Biochemist: The target is a CoA-binding protein from the FCB group, with this sequence: MEIQQAITTFLSAPAFAVAGASKNRSKYGNKILRCYLQNGRTAFPINPGCSDVEGHKCYTSISALPEPIESLSIITSPDVTARVVEEAIKSCVRNIWMQPGATHAGAIQRAEDAGLNVISGGPCVLVVLGYQEEA

The starting design is an 82-residue minibinder: QIIIYVYKNLEEESEETLEKLREEVEKYLEEIDFEKIENGELRIKDFEVNGKRFRARILLAYDEIGEGERKEIANVRFRRIN

Structure prediction before any mutation:
Amino acid sequence: MEIQQAITTFLSAPAFAVAGASKNRSKYGNKILRCYLQNGRTAFPINPGCSDVEGHKCYTSISALPEPIESLSIITSPDVTARVVEEAIKSCVRNIWMQPGATHAGAIQRAEDAGLNVISGGPCVLVVLGYQEEA
Amino acid sequence: QIIIYVYKNLEEESEETLEKLREEVEKYLEEIDFEKIENGELRIKDFEVNGKRFRARILLAYDEIGEGERKEIANVRFRRIN
């Protein structure tokens, strides 16, 4: 039950950021951006190595985002997750969702100690929002 | 032990029906060899409970937290199809 409340809180934000976004449609960083867009949500891809993802400007970092973002999806390797979380703690981010494969135990502890709402350990936004690959 | 997340879009269903659905999906998941799945593999499986048919979209994943032990995970979303 606590996880459902955490998810509800995360998804209540007016806009989202996707750290680990990808131009490659077979990668989850792409699918997660498309998932938000299919559901009529505003989402900003973050990847220092890309200029755009799915026709949307791609940003280099949380601090480069065009508006304050409270809910952040993380789809990175665990070491990168730890660095992204340190940046998130210093920003307007209040909610973090680490997708399966992006989990970092130290980062979870850091985010929770800083008072952030953290979703980790298995929940996948693609299932929660009903992502359709062919939509 | 598989960690199972079930997401509601079955608000019209009784608690009895939801409990039986969870039991059925748990039985299905026990048959899965997580050593042989791709992380993020989608399965579609239909269940019948109390004369009603449901389609589950099941995302199978694993996550490693710490010392090489991995957690086996299923994210399940049901919809009624009859």

Where do they meet?

Structural biologist: Every structure and outcome here is computed, not measured. Binder strands 1, 3 and 4 cover the target from Gly121 to Val128, with binder Asn75 hydrogen-bonding to the backbone of target Gly122 and Cys124. Further contacts reach target Tyr28, Pro100, Gly101, Thr103 and Tyr131. Each trial changes the best design so far, which we call the reference.

Biochemist: Binder Arg77, on strand 4, rests on target Val127 and hydrogen-bonds to the backbone of Val128. I'm curious whether Arg77Leu leaves the target bound more firmly.

Structural biologist: No, less firmly, by prediction. No reliable bound arrangement emerges, so there are no new contacts to read. A purely hydrophobic side chain may suit this spot beside the target's polar backbone poorly.

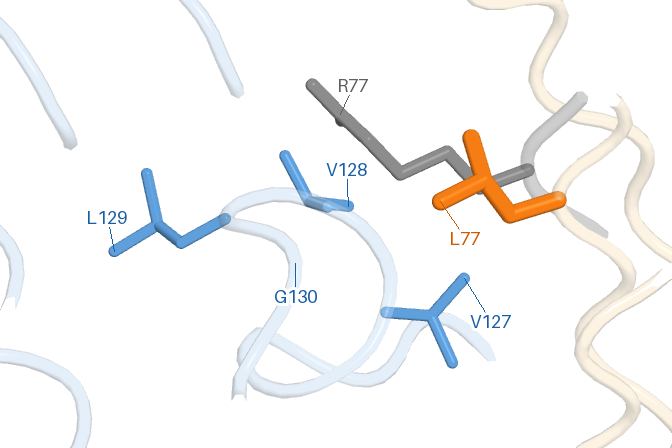
Arg77Leu, with the old side chain gray, the new one orange, and target Val127 through Gly130 blue. The close-ups each come from a single predicted structure, whose polar contacts are dashed; the discussion ignores those that don't recur across predictions.

Biochemist: Does Arg77Asp, reversing that same arginine's charge, retain, exceed or fall short of the reference's binding?

Structural biologist: It retains the predicted binding, so the reference stays. Aspartate keeps target Val127 but loses the hydrogen bond. Binder Arg57 and Ile73 gain contacts with target Gly130 and Pro100, respectively, which may compensate.

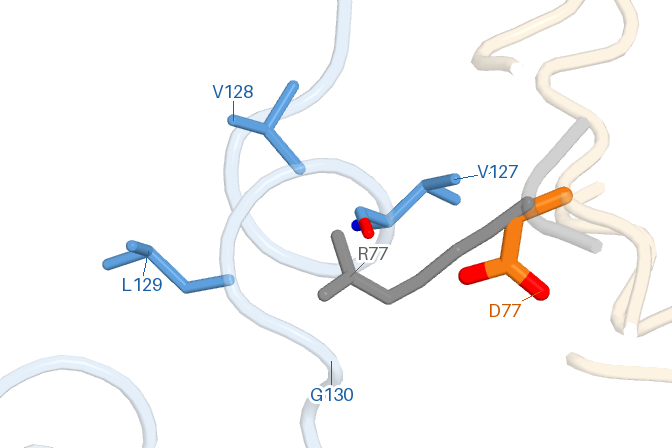
Arg77Asp beside target Val127 through Gly130.

Biochemist: Binder Val76, on strand 4, only grazes target Val127. How does Val76Ile change binding?

Structural biologist: It leaves predicted binding as is. Isoleucine makes the same glancing contact, so its extra carbon seems to offer the target nothing.

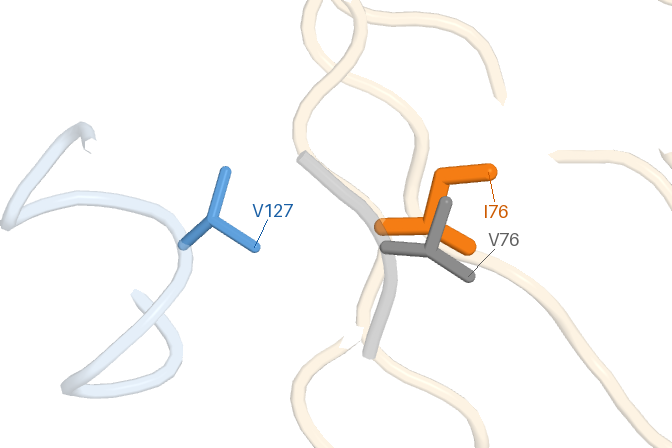
Val76Ile near target Val127.

Biochemist: Binder Arg57, on strand 3, hydrogen-bonds to the backbone of target Tyr131. Does Arg57Tyr leave binding intact?

Structural biologist: Yes, essentially untouched in the prediction. Tyrosine finds no lasting partner, while binder Arg77 trades packing against target Val127 for a bond to its backbone. The hydrogen bond from position 57 looks dispensable.

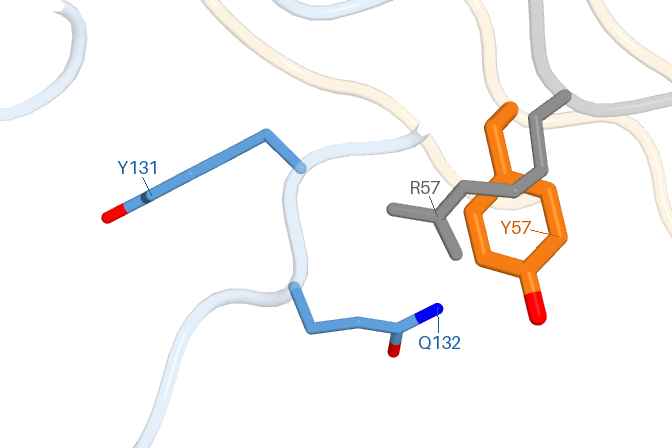
Arg57Tyr with target Tyr131 and Gln132.

Biochemist: Binder Ile65, on strand 3, has no consistent target contact. Is the target held more firmly with Ile65Ala?

Structural biologist: No, the predicted hold is weaker, and the binder's placement becomes uncertain. The contacts don't explain this; perhaps isoleucine's bulk supports the binder's own structure.

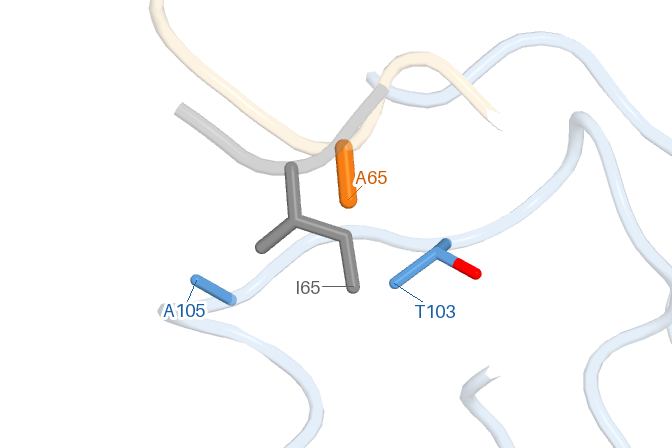
Ile65Ala near target Thr103 and Ala105.

Biochemist: Binder Leu42, on strand 2, also lacks a consistent target contact. Does Leu42Val match, exceed or fall short of the reference?

Structural biologist: It exceeds it in predicted binding and becomes the reference. Valine makes no lasting contact either. Binder Arg57 loses its bond to target Tyr131, and binder Arg77 its packing against target Val127, so the contacts leave the gain unexplained. Valine's preference for strands may help.

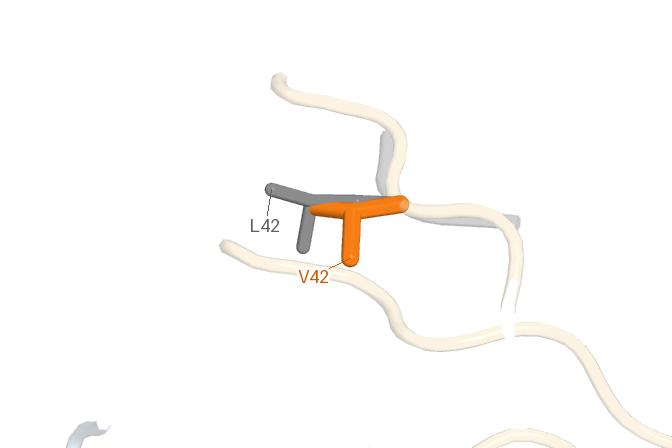
Leu42Val, with no target residue close enough to draw.

Biochemist: Binder Arg77 now just hydrogen-bonds to the backbone of target Val128. What does Arg77Lys do to binding?

Structural biologist: It erodes predicted binding. Lysine bonds to the backbone of target Val127 instead. Since aspartate is tolerated in the starting design, side-chain geometry probably matters more here than positive charge.

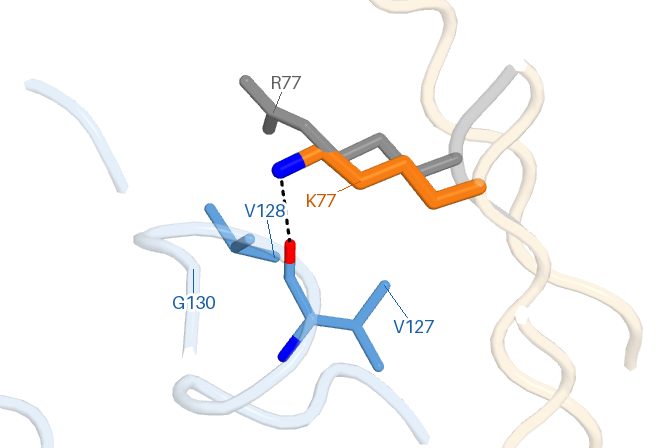
Arg77Lys with target Val127, Val128 and Gly130.

Biochemist: Binder Leu59, on strand 3, lies against target Cys124 and Val127. Does binding stay intact with Leu59Tyr?

Structural biologist: No, the change is predicted to impair it. Tyrosine keeps target Val127 but loses Cys124, suggesting that its large ring fits this hydrophobic patch poorly.

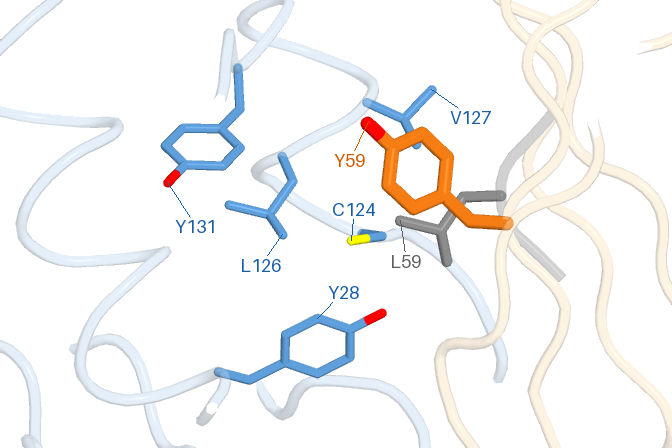
Leu59Tyr among target Tyr28, Cys124, Leu126, Val127 and Tyr131.

Biochemist: In this reference, binder Ile65 touches target Thr103. Does Ile65Arg give a firmer hold?

Structural biologist: No, a far weaker one is predicted, with no dependable placement on the target. Together with alanine, this suggests that the position needs hydrophobic bulk, which a flexible, charged side chain cannot replace.

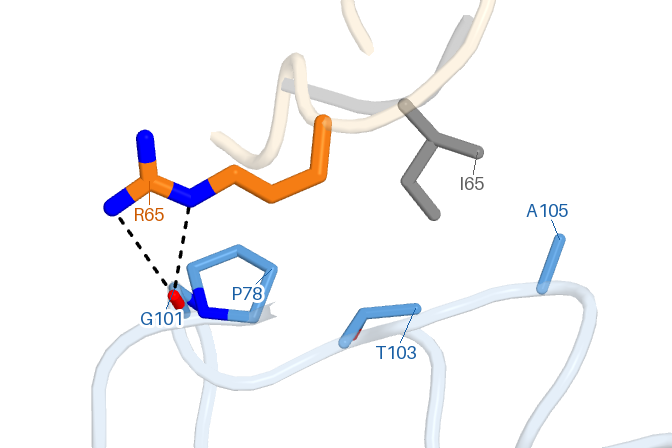
Ile65Arg near target Pro78, Gly101, Thr103 and Ala105.

Biochemist: Binder Arg57 currently has no stable target partner. Does Arg57Leu retain the reference's binding, surpass it or fall short?

Structural biologist: It far surpasses it in the prediction, and joins Val42 in the new reference. Leucine nestles against target Tyr131, whose ring plausibly suits an aliphatic neighbour. Binder Glu38 gains a salt bridge to target Lys27, while binder Val42 and Ile73 meet target Lys31 and Pro100, respectively.

Some contacts go: binder Gly40's bond to target Tyr28, and the packing of binder Leu59 on target Val127 and binder Asp63 on target Pro100. The benefit may therefore come from the whole interface resettling.

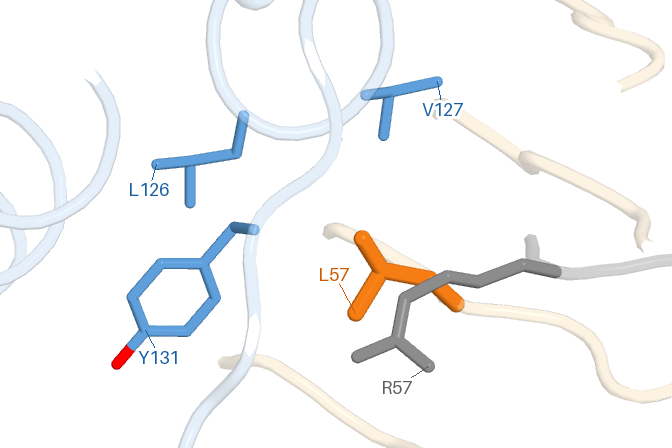
Arg57Leu with target Leu126, Val127 and Tyr131.

Biochemist: Binder Gly40, on strand 2, now just brushes target Tyr28. Briefly, how does Gly40Ser affect binding?

Structural biologist: It weakens predicted binding. Serine presses against target Tyr28, binder Ile44 reaches target Glu133, and binder Leu57 adds target Leu126 and Val127. But the salt bridge to target Lys27 is lost. A side chain here may shift the binder at a cost that extra packing cannot repay.

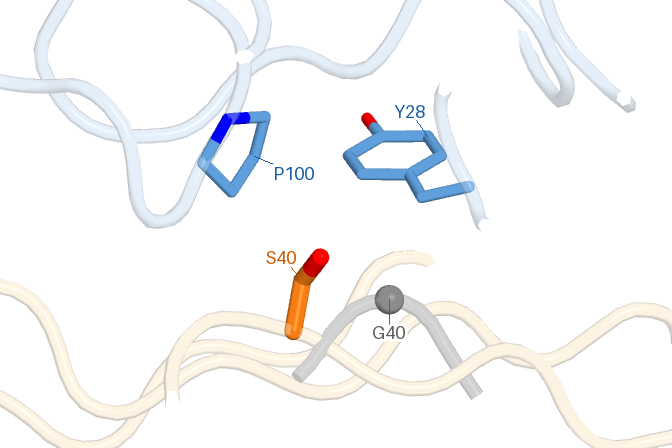
Gly40Ser beside target Tyr28 and Pro100.

Biochemist: Binder Leu59 now contacts target Tyr28, Pro100 and Cys124. Does Leu59Ile preserve binding?

Structural biologist: Yes, and predicted binding improves, so Ile59 is carried forward with Val42 and Leu57. It keeps target Tyr28 and Cys124 and exchanges Pro100 for Leu126. Binder Asn39 and Val42 gain target Tyr28 and Tyr131, respectively, and binder Gly40's backbone bonds to target Lys31. Branching closer to the backbone may fit this patch better.

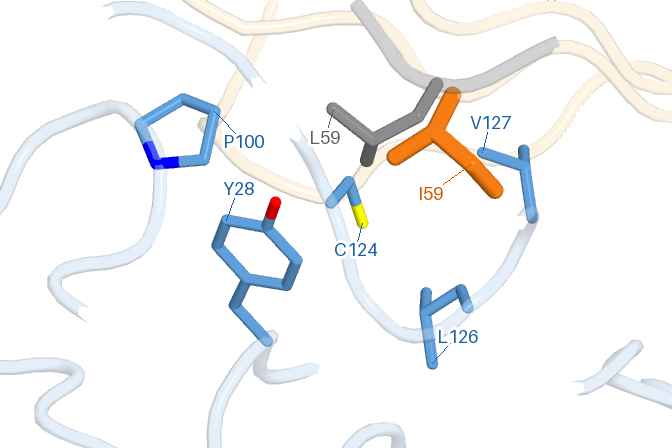
Leu59Ile among target Tyr28, Pro100, Cys124, Leu126 and Val127.

Biochemist: With binder Ile59 against target Tyr28, Cys124 and Leu126, I wonder whether Ile59Val binds more firmly.

Structural biologist: No, just as firmly by prediction, and isoleucine stays. Valine keeps those partners, and binder Leu57 adds target Val127. Both side chains branch at the beta carbon, which supports the idea that this shape matters.

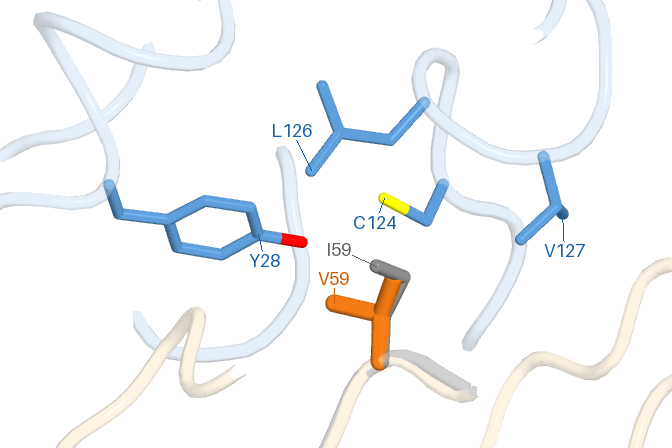
Ile59Val among target Tyr28, Cys124, Leu126 and Val127.

Biochemist: Binder Leu57 rests against target Tyr131. Does Leu57Ala equal, exceed or fall short of the reference?

Structural biologist: Its predicted binding falls short. Alanine loses target Tyr131 and only skims Val127. It is probably too short to cover the surface that leucine reaches.

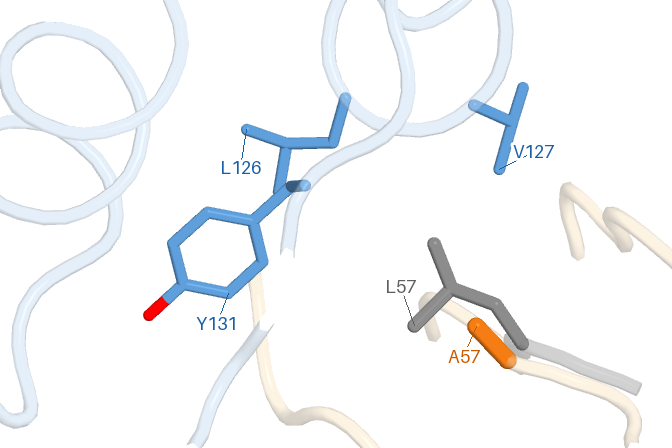
Leu57Ala with target Leu126, Val127 and Tyr131.

Biochemist: Binder Glu38, in a loop, lies against target Lys27 and forms the salt bridge with it. How does Glu38Leu alter binding?

Structural biologist: It erodes predicted binding severely. Leucine holds no target contact, and binder Gly40's bond to target Lys31 disappears too. The charge pair likely anchors both the loop and the start of the adjoining strand.

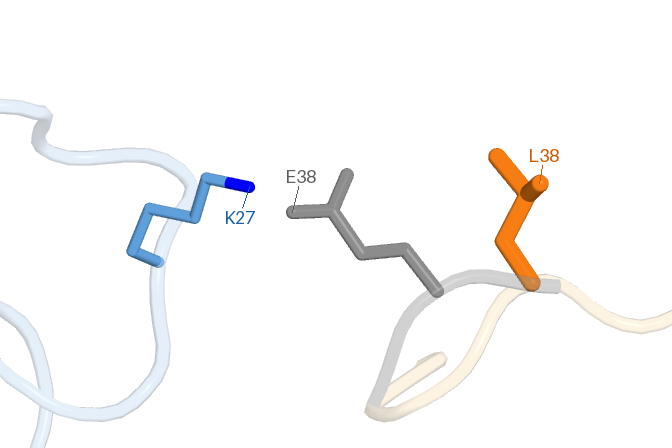
Glu38Leu near target Lys27.

Biochemist: Binder Val76 still has only a glancing contact with target Val127. Does Val76Thr leave binding intact?

Structural biologist: No, predicted binding is greatly impaired, and no trustworthy arrangement appears. So faint a contact hardly explains that. Threonine resembles valine in shape but carries a hydroxyl, and isoleucine is tolerated in the starting design, so the binder's fold may need a hydrophobic residue here.

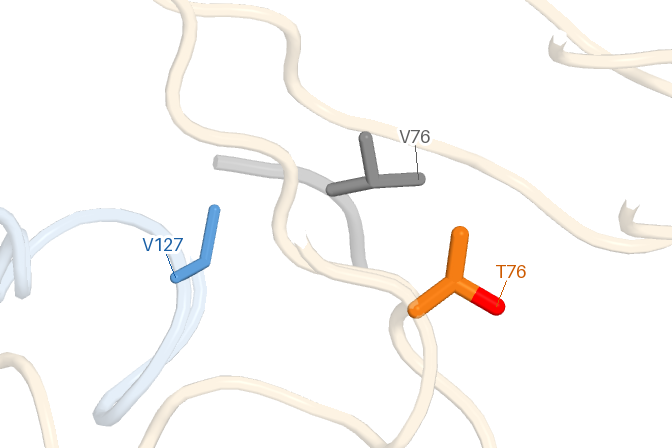
Val76Thr laid onto the earlier design's pose, near target Val127.

Biochemist: Binder Asp63, on strand 3, hydrogen-bonds to target Thr103 and the backbone of Gly101. Does Asp63Glu tighten the hold?

Structural biologist: No, the modelled hold is about as firm, and aspartate stays. Glutamate keeps both bonds and adds packing against target Pro100 and Gly101. The shared carboxylate seems to do the work at either length.

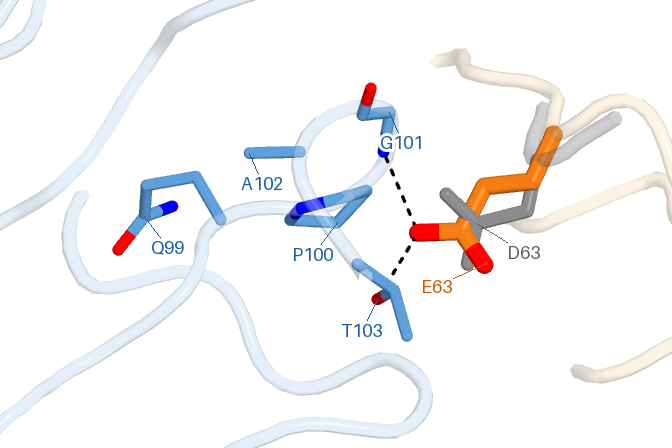
Asp63Glu beside target Gln99 through Thr103.

Biochemist: Binder Gly40 bonds through its backbone to target Lys31. Does Gly40Ala keep, beat or fall short of the reference's binding?

Structural biologist: It falls far short in the prediction. Alanine and binder Val42 meet target Tyr28, while binder Leu57 and Asp63 add packing on target Leu126 and Gly101, respectively. However, binder Asn39 leaves target Tyr28, binder Val42 leaves target Tyr131, and the salt bridge to target Lys27 breaks. As with serine, a side chain here seems to displace the neighbouring loop.

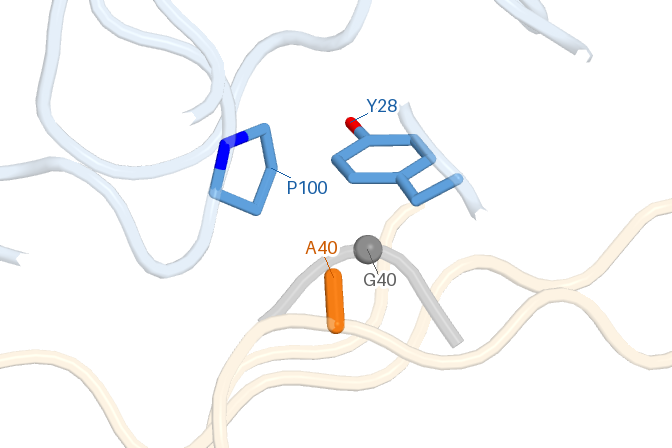
Gly40Ala near target Tyr28 and Pro100, with the old binder laid onto the new pose.

Biochemist: Binder Ala61, on strand 3, sits against target Pro100. Is binding preserved with Ala61Leu?

Structural biologist: Yes, predicted binding is essentially untouched, and alanine stays. Leucine keeps target Pro100 and adds Tyr28 and Cys124, and binder Asn39 bonds to the backbone of target Pro100. Binder Asn39 and Ile59 both lose target Tyr28, so gains and losses may cancel.

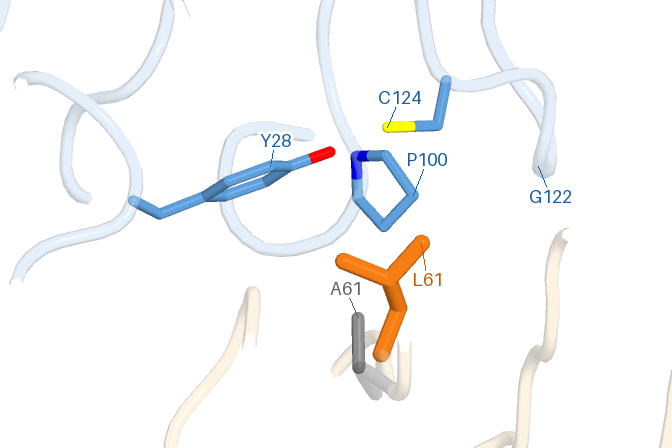
Ala61Leu among target Tyr28, Pro100, Gly122 and Cys124.

Biochemist: Which design is best overall?

Structural biologist: The one carrying Leu42Val, Arg57Leu and Leu59Ile. Its predicted binding is far better than the starting design's, and its interface is modelled with confidence. Its sequence is: QIIIYVYKNLEEESEETLEKLREEVEKYLEEIDFEKIENGEVRIKDFEVNGKRFRALIILAYDEIGEGERKEIANVRFRRIN

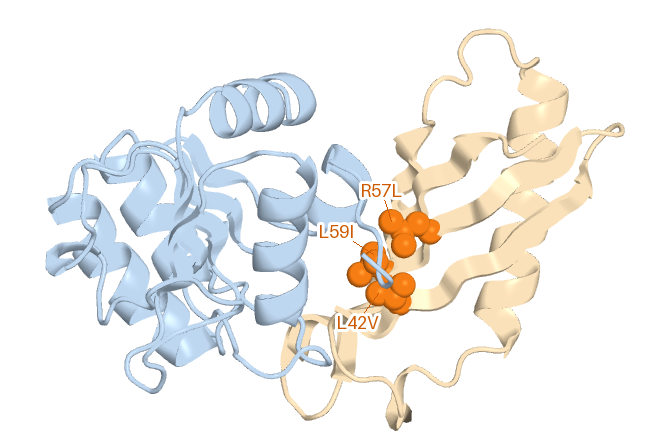
The whole final complex, with the target pale blue, the binder pale orange, and side chains that differ from the start as orange spheres.

Biochemist: So what does this target want from a binder?

Structural biologist: The predictions favor medium-sized aliphatic side chains flanked by polar anchors. They favor leucine at binder position 57, against target Tyr131, and isoleucine or valine at 59, against target Tyr28, Cys124 and Leu126. Valine is preferred to leucine at binder position 42, where it ends up against target Lys31 and Tyr131.

For the anchors, they favor binder Glu38 paired with target Lys27, glycine at binder position 40, and either acidic residue at 63, facing target Gly101 and Thr103. Binder Arg77 bonds to the backbone of target Val127 and Val128, though aspartate does about as well in the starting design. Binder position 61 accepts alanine or leucine over target Pro100. Binder Ile4, Val6, Asn39, Ile73 and Asn75 also line the final interface, but no trial tests them.

On the binder, the predictions argue against a side chain at 40, losing the charge at 38, alanine at 57, tyrosine at 59, and leucine or lysine at 77. They also favor keeping hydrophobic bulk at 65 and 76, even though those positions have little contact with the target.